The target was methylmalonyl-CoA epimerase.

Target sequence: MEKAEVKSVHEVVLAVKDAEKAVSLYEELFGLKFTLSWELPWEKMRVRAAMIGETQFHIVESTSPDGVIAKFIEKKGEGIHHICFKVKGLKEMIERFKEKGVRLVPENPISVGNVSYIFLHPSSTYGVLIELIEEG

Starting nanobody sequence: QVQLVESGGGLVQSGDSLRLSCTASGRISSFFSTGWYRQAPGKRRELVADIVLGFGFNYADSVKGRFTISRDNTKDTVYLQMNSLKPEDTAVYYCNAHDSYGEDEYWGKGTQVTVSS

All structures and binding outcomes here were computed, not measured.

The first step combined F32L in CDR1 with F55G in CDR2. Phe32 lay against target His81, Val105, Phe119 and Leu129, while Phe55 only grazed target Glu43, Val112 and Tyr117. This variant was predicted to bind far better and became the working design. Leu32 kept the Phe119 and Leu129 contacts. Binder Leu53 now reached target Phe119, and binder Phe57 and Asn58 hydrogen-bonded to the target backbone at Ser111 and Pro109. Less bulk may have let CDR2 settle closer.

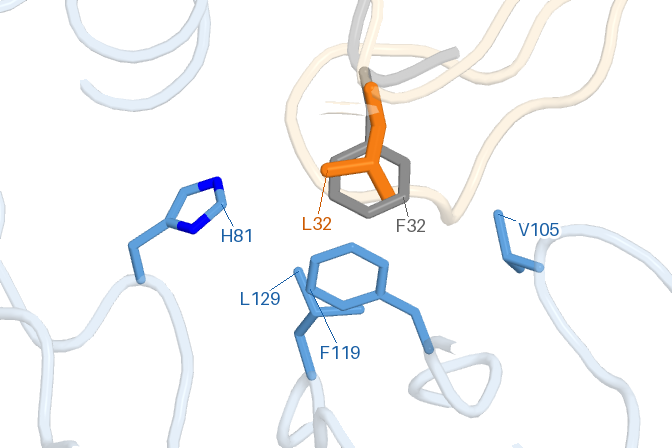
F32L, with the old side chain gray, the new one orange, and target His81, Val105, Phe119 and Leu129 blue. Only one of the repeated predictions is pictured each time, with dashes for its possible hydrogen bonds; only those that persist from model to model count as bonds in the text.

Next came G56W and N58M in CDR2. The Gly56 backbone bonded to target Tyr117, and Asn58 met target Pro109 and Ile110. Taken together, the edits appeared to disfavor modelled binding. Trp56 touched target Ile110, Val112 and Tyr117, but both residues' hydrogen bonds disappeared, as did the one from binder Phe57. Extra nonpolar contact apparently could not replace them.

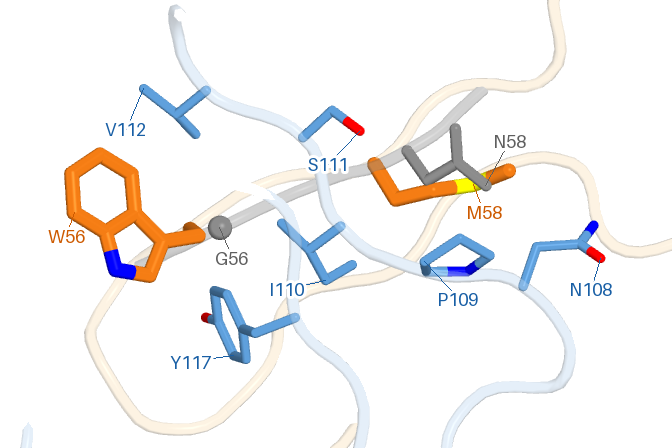
G56W and N58M beside target Pro109, Ile110, Ser111, Val112 and Tyr117.

L32E and N58A changed the leucine resting on target Phe119 and Leu129 and the asparagine bonded to target Pro109. The pair was a large predicted loss for binding. No reliable pose emerged, plausibly because burying a carboxylate among nonpolar side chains is costly.

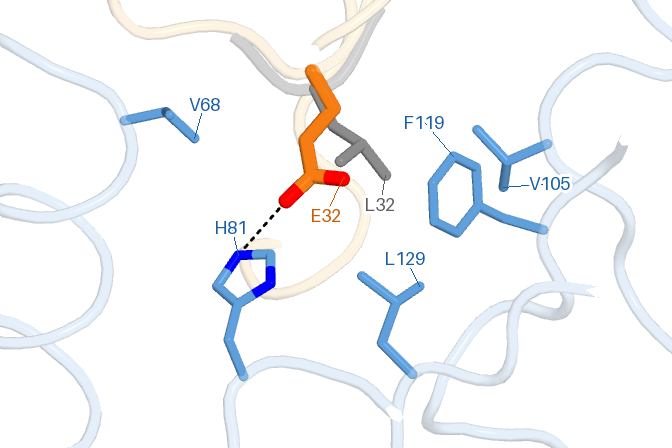
L32E near target Val105, Phe119 and Leu129.

L32D then changed only that leucine at target Phe119 and Leu129. This variant was computed to bind far worse. It could not be placed with confidence, and as a single edit it supported the inference that this patch disfavors negative charge.

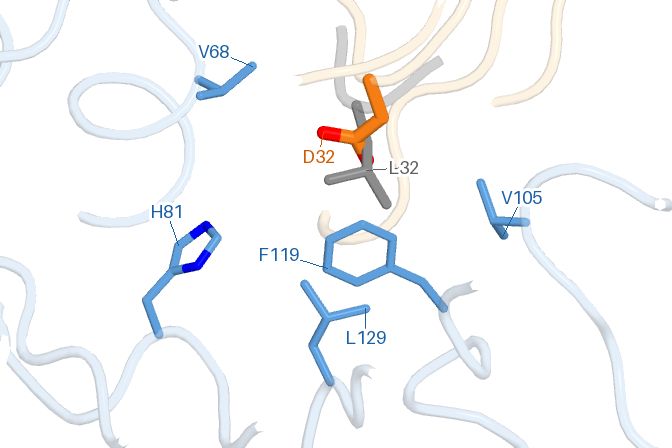
L32D near target His81, Phe119 and Leu129.

D99K replaced a CDR3 aspartate that formed a salt bridge with target Lys75. Taken on its own, it appeared to strongly disfavor predicted binding. The pose was uncertain, but the charge reversal probably turned attraction into repulsion.

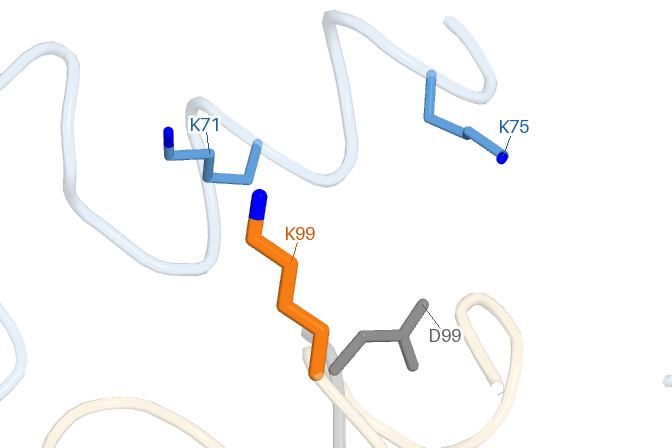
D99K beside target Lys71 and Lys75.

L53H altered a CDR2 leucine that touched target Glu43 and Phe119 and bonded through its backbone to target Tyr117. The edit was about binding-neutral in the model and was not kept. His53 traded Phe119 for target Val68 and retained the other contacts, so the exchange may have evened out.

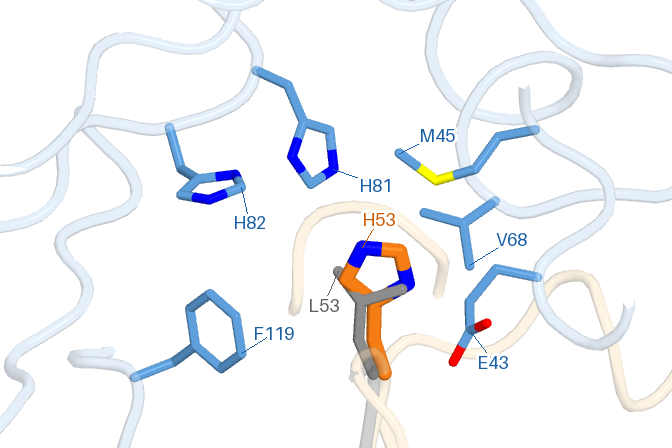
L53H among target Glu43, Val68 and Phe119.

The next step paired S29N and F31V in CDR1. Ser29 touched target Trp42 and Lys44 and bonded to the target backbone at Asp66 and Val68, while Phe31 only brushed Val68. The variant was expected to bind far worse. No dependable pose showed why. Asparagine may have fitted poorly in serine's place, or Phe31 may have supported the loop.

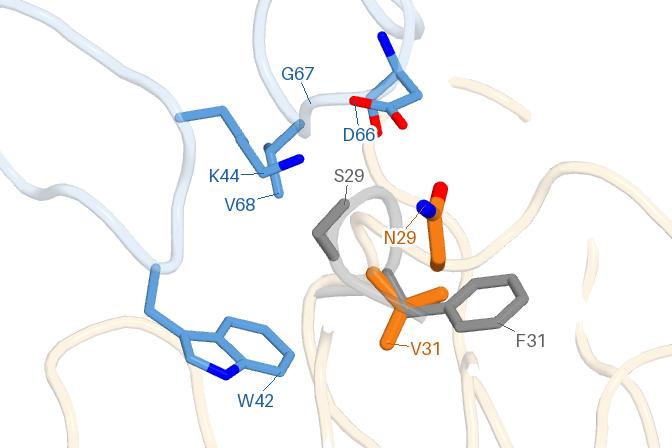
S29N and F31V, laid onto the earlier design's pose, near target Trp42, Lys44, Asp66 and Val68.

S30R in CDR1 came with S100G in CDR3. Ser30 touched target Lys71, and Ser100 sat against target Val68, Lys71 and Phe72, with hydrogen bonds to Phe72 and His81. Together, the edits appeared to weigh heavily against computed binding. The complex could not be modelled confidently. Arginine near target lysines could have been repelled, and glycine could have loosened a well-anchored loop.

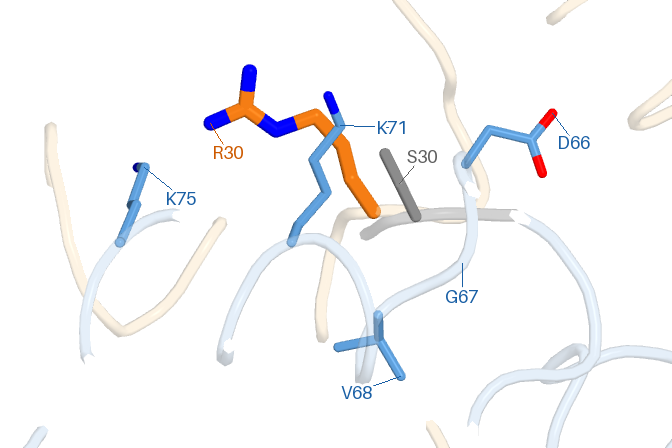
S30R near target Asp66, Lys71 and Lys75.

L32M and G102A changed the leucine on target Phe119 and Leu129 and a CDR3 glycine that skimmed target Val105, His121 and Pro122. The pair was roughly neutral for predicted binding and was set aside. Met32 kept leucine's contacts, consistent with a site suited to flexible nonpolar side chains. Ala102 gained contact with Val105 and a backbone bond to His121, perhaps offsetting losses at binder Phe57 and Glu103.

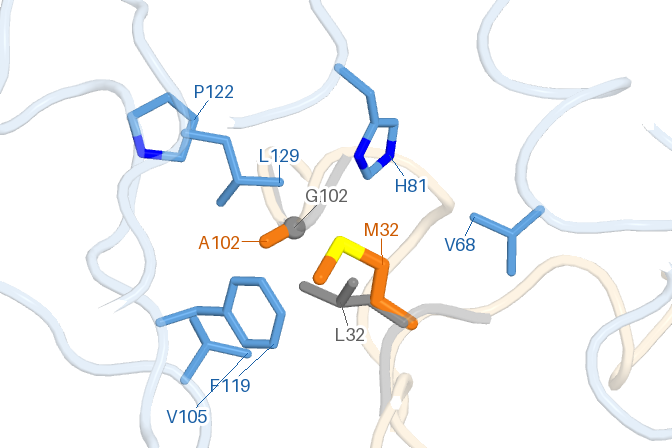
L32M and G102A with target Val105, Phe119, Pro122 and Leu129.

G55F restored the original phenylalanine, alongside H98R in CDR3. Gly55 had scarcely met the target, and His98 rested on target Val105. This variant was modelled to bind far worse. Arg98 still touched Val105 and Phe55 reached target Tyr117 and Glu131, but binder Leu53 lost its hold on target Tyr117 and Phe119, and binder Arg27 lost its salt bridge to target Asp66. The ring may have displaced CDR2, though Arg98 could share the blame.

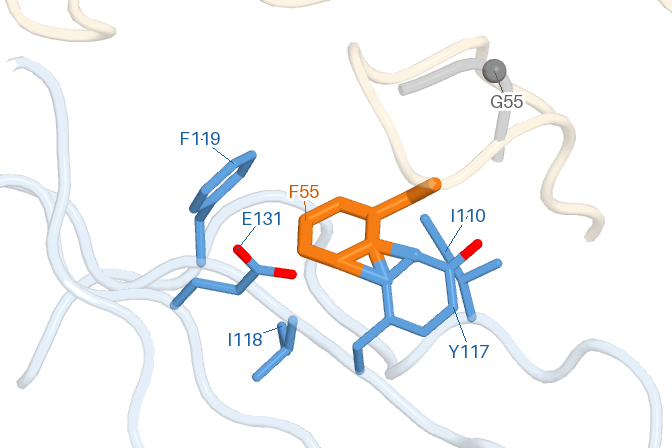
G55F, with the old binder laid onto the new pose, near target Tyr117, Phe119 and Glu131.

S30G and H98Y replaced the residues touching target Lys71 and Val105, respectively. Taken as a pair, they appeared to favor predicted binding, and both entered the working design. Gly30 made a backbone-to-backbone bond with target Asp66, and Tyr98 stayed on Val105. Binder Glu103 gained a salt bridge to target Lys75, while binder Asn58 lost its bond to target Pro109. The new polar contacts may explain the gain, but neither edit was tested alone.

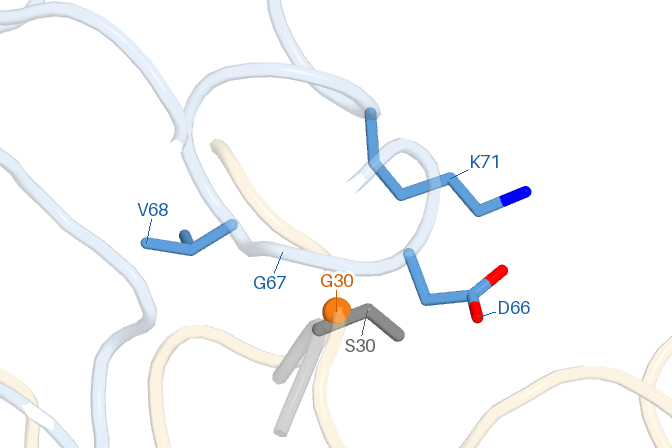
S30G beside target Asp66, Gly67, Val68 and Lys71.

Y98V and Y101H followed in CDR3. Tyr98 touched target Val105. Tyr101 nestled among target Phe72, Lys76, His81, Pro122 and Leu129 and bonded to the target backbone at Gly127 and Leu129. The pair was a computed loss for binding. Val98 kept its contact, whereas His101 bonded to the His81 backbone instead and no longer met Lys76 or Pro122. Histidine probably lacked tyrosine's reach, although Val98 may also have mattered.

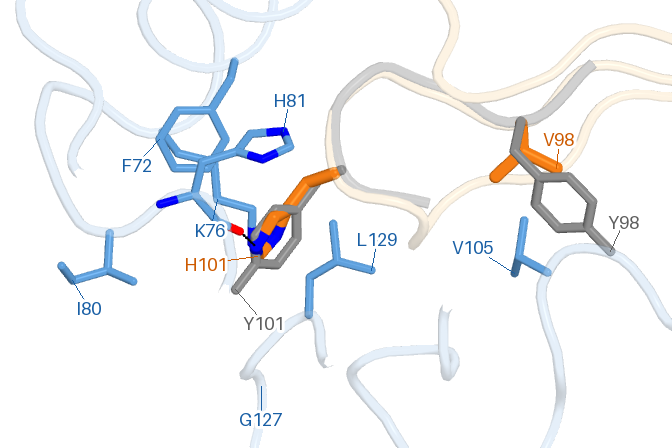
Y101H and Y98V with target Phe72, His81, Val105, Gly127 and Leu129.

R27P in CDR1 was tried with G54S in CDR2. Arg27 formed a salt bridge with target Asp66 while lying near the like charge of target Lys44, and the Gly54 backbone bonded to target Glu43. The variant was predicted to bind worse. Pro27 still touched Asp66, but the salt bridge and the Glu43 bond were gone, as was the bond from binder Phe57. Any of these losses could have contributed.

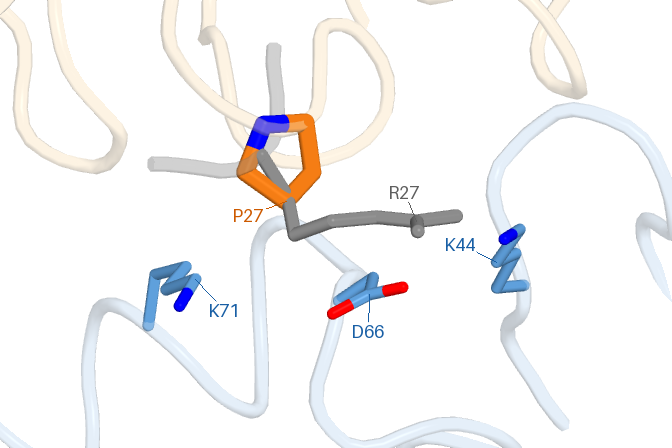
R27P near target Lys44, Asp66 and Lys71.

R27T and G102S changed that same arginine at target Asp66 and the glycine whose backbone now bonded to target His121. In combination, they appeared to strongly disfavor modelled binding. With no trustworthy pose, contacts could not explain the size of the drop.

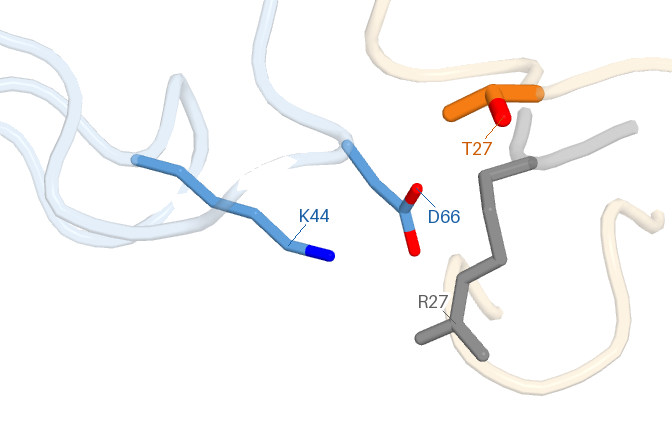
R27T beside target Lys44 and Asp66.

G56P and D99Q altered the glycine bonded to target Tyr117 and the aspartate paired with target Lys75. They were a large loss for expected binding. The binder's placement was unresolved, but proline restricts the backbone and lacks an amide hydrogen, and glutamine cannot form a salt bridge, so either could have hurt.

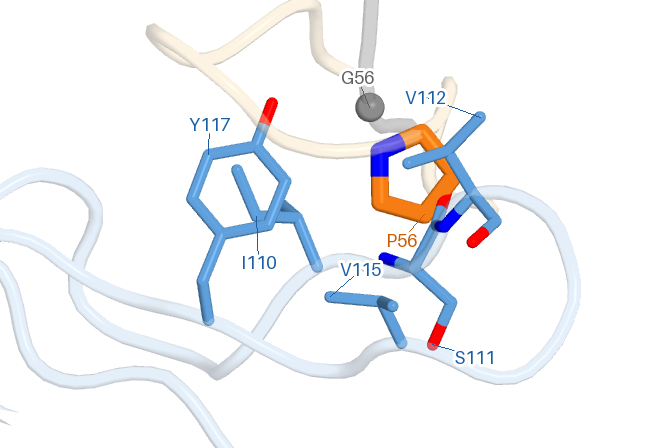
G56P, laid onto the earlier design's pose, near target Ile110, Val112 and Tyr117.

D50P replaced a CDR2 aspartate that lay against target Pro106. This variant was predicted to bind better and became the working design. Pro50 touched both Pro106 and target Ile110. Binder framework residues Tyr37 and Leu47 reached target Glu107, and binder Asn58 regained its hydrogen bond, although binder Gly30 lost its own. A nonpolar ring likely suited this patch better than a carboxylate.

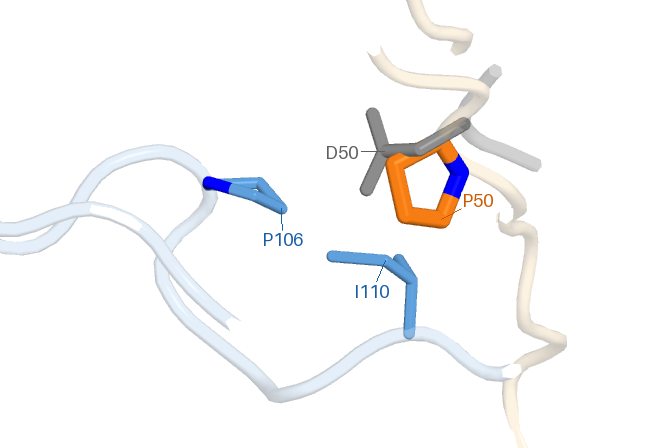
D50P beside target Pro106 and Ile110.

The best design overall carried S30G, F32L, D50P, F55G and H98Y. It had a confidently modelled interface and was predicted to bind far better than the start.

Final sequence: QVQLVESGGGLVQSGDSLRLSCTASGRISGFLSTGWYRQAPGKRRELVAPIVLGGGFNYADSVKGRFTISRDNTKDTVYLQMNSLKPEDTAVYYCNAYDSYGEDEYWGKGTQVTVSS

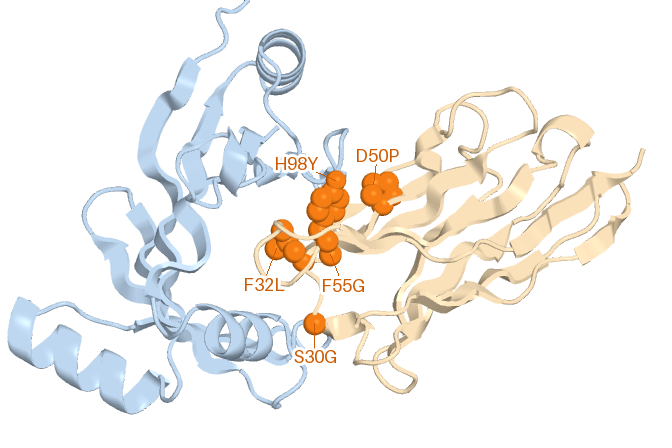
The final complex, with the target pale blue, the binder pale orange and the side chains that differ from the start as orange spheres.

The predictions favored an acidic CDR3, with binder Asp99, Glu103 and Asp104 facing target Lys75, and binder Ser100 and Tyr101 anchored around target Phe72 and His81. They favored nonpolar side chains on the target's nonpolar patches: leucine or methionine at binder position 32 against Phe119 and Leu129, and proline at 50 against Pro106 and Ile110. CDR2 did best with glycines at 54 to 56 and its hydrogen bonds intact. CDR1 did best with Arg27 and Ser29 retained, and Gly30 was favored jointly with Tyr98 in CDR3.

The clearest things to avoid in the binder were an acid at 32 and lysine at 99. Less certainly, because those edits came in pairs, the predictions also disfavored bulk at 55 or 56, proline at 56 and smaller side chains at 100 or 101.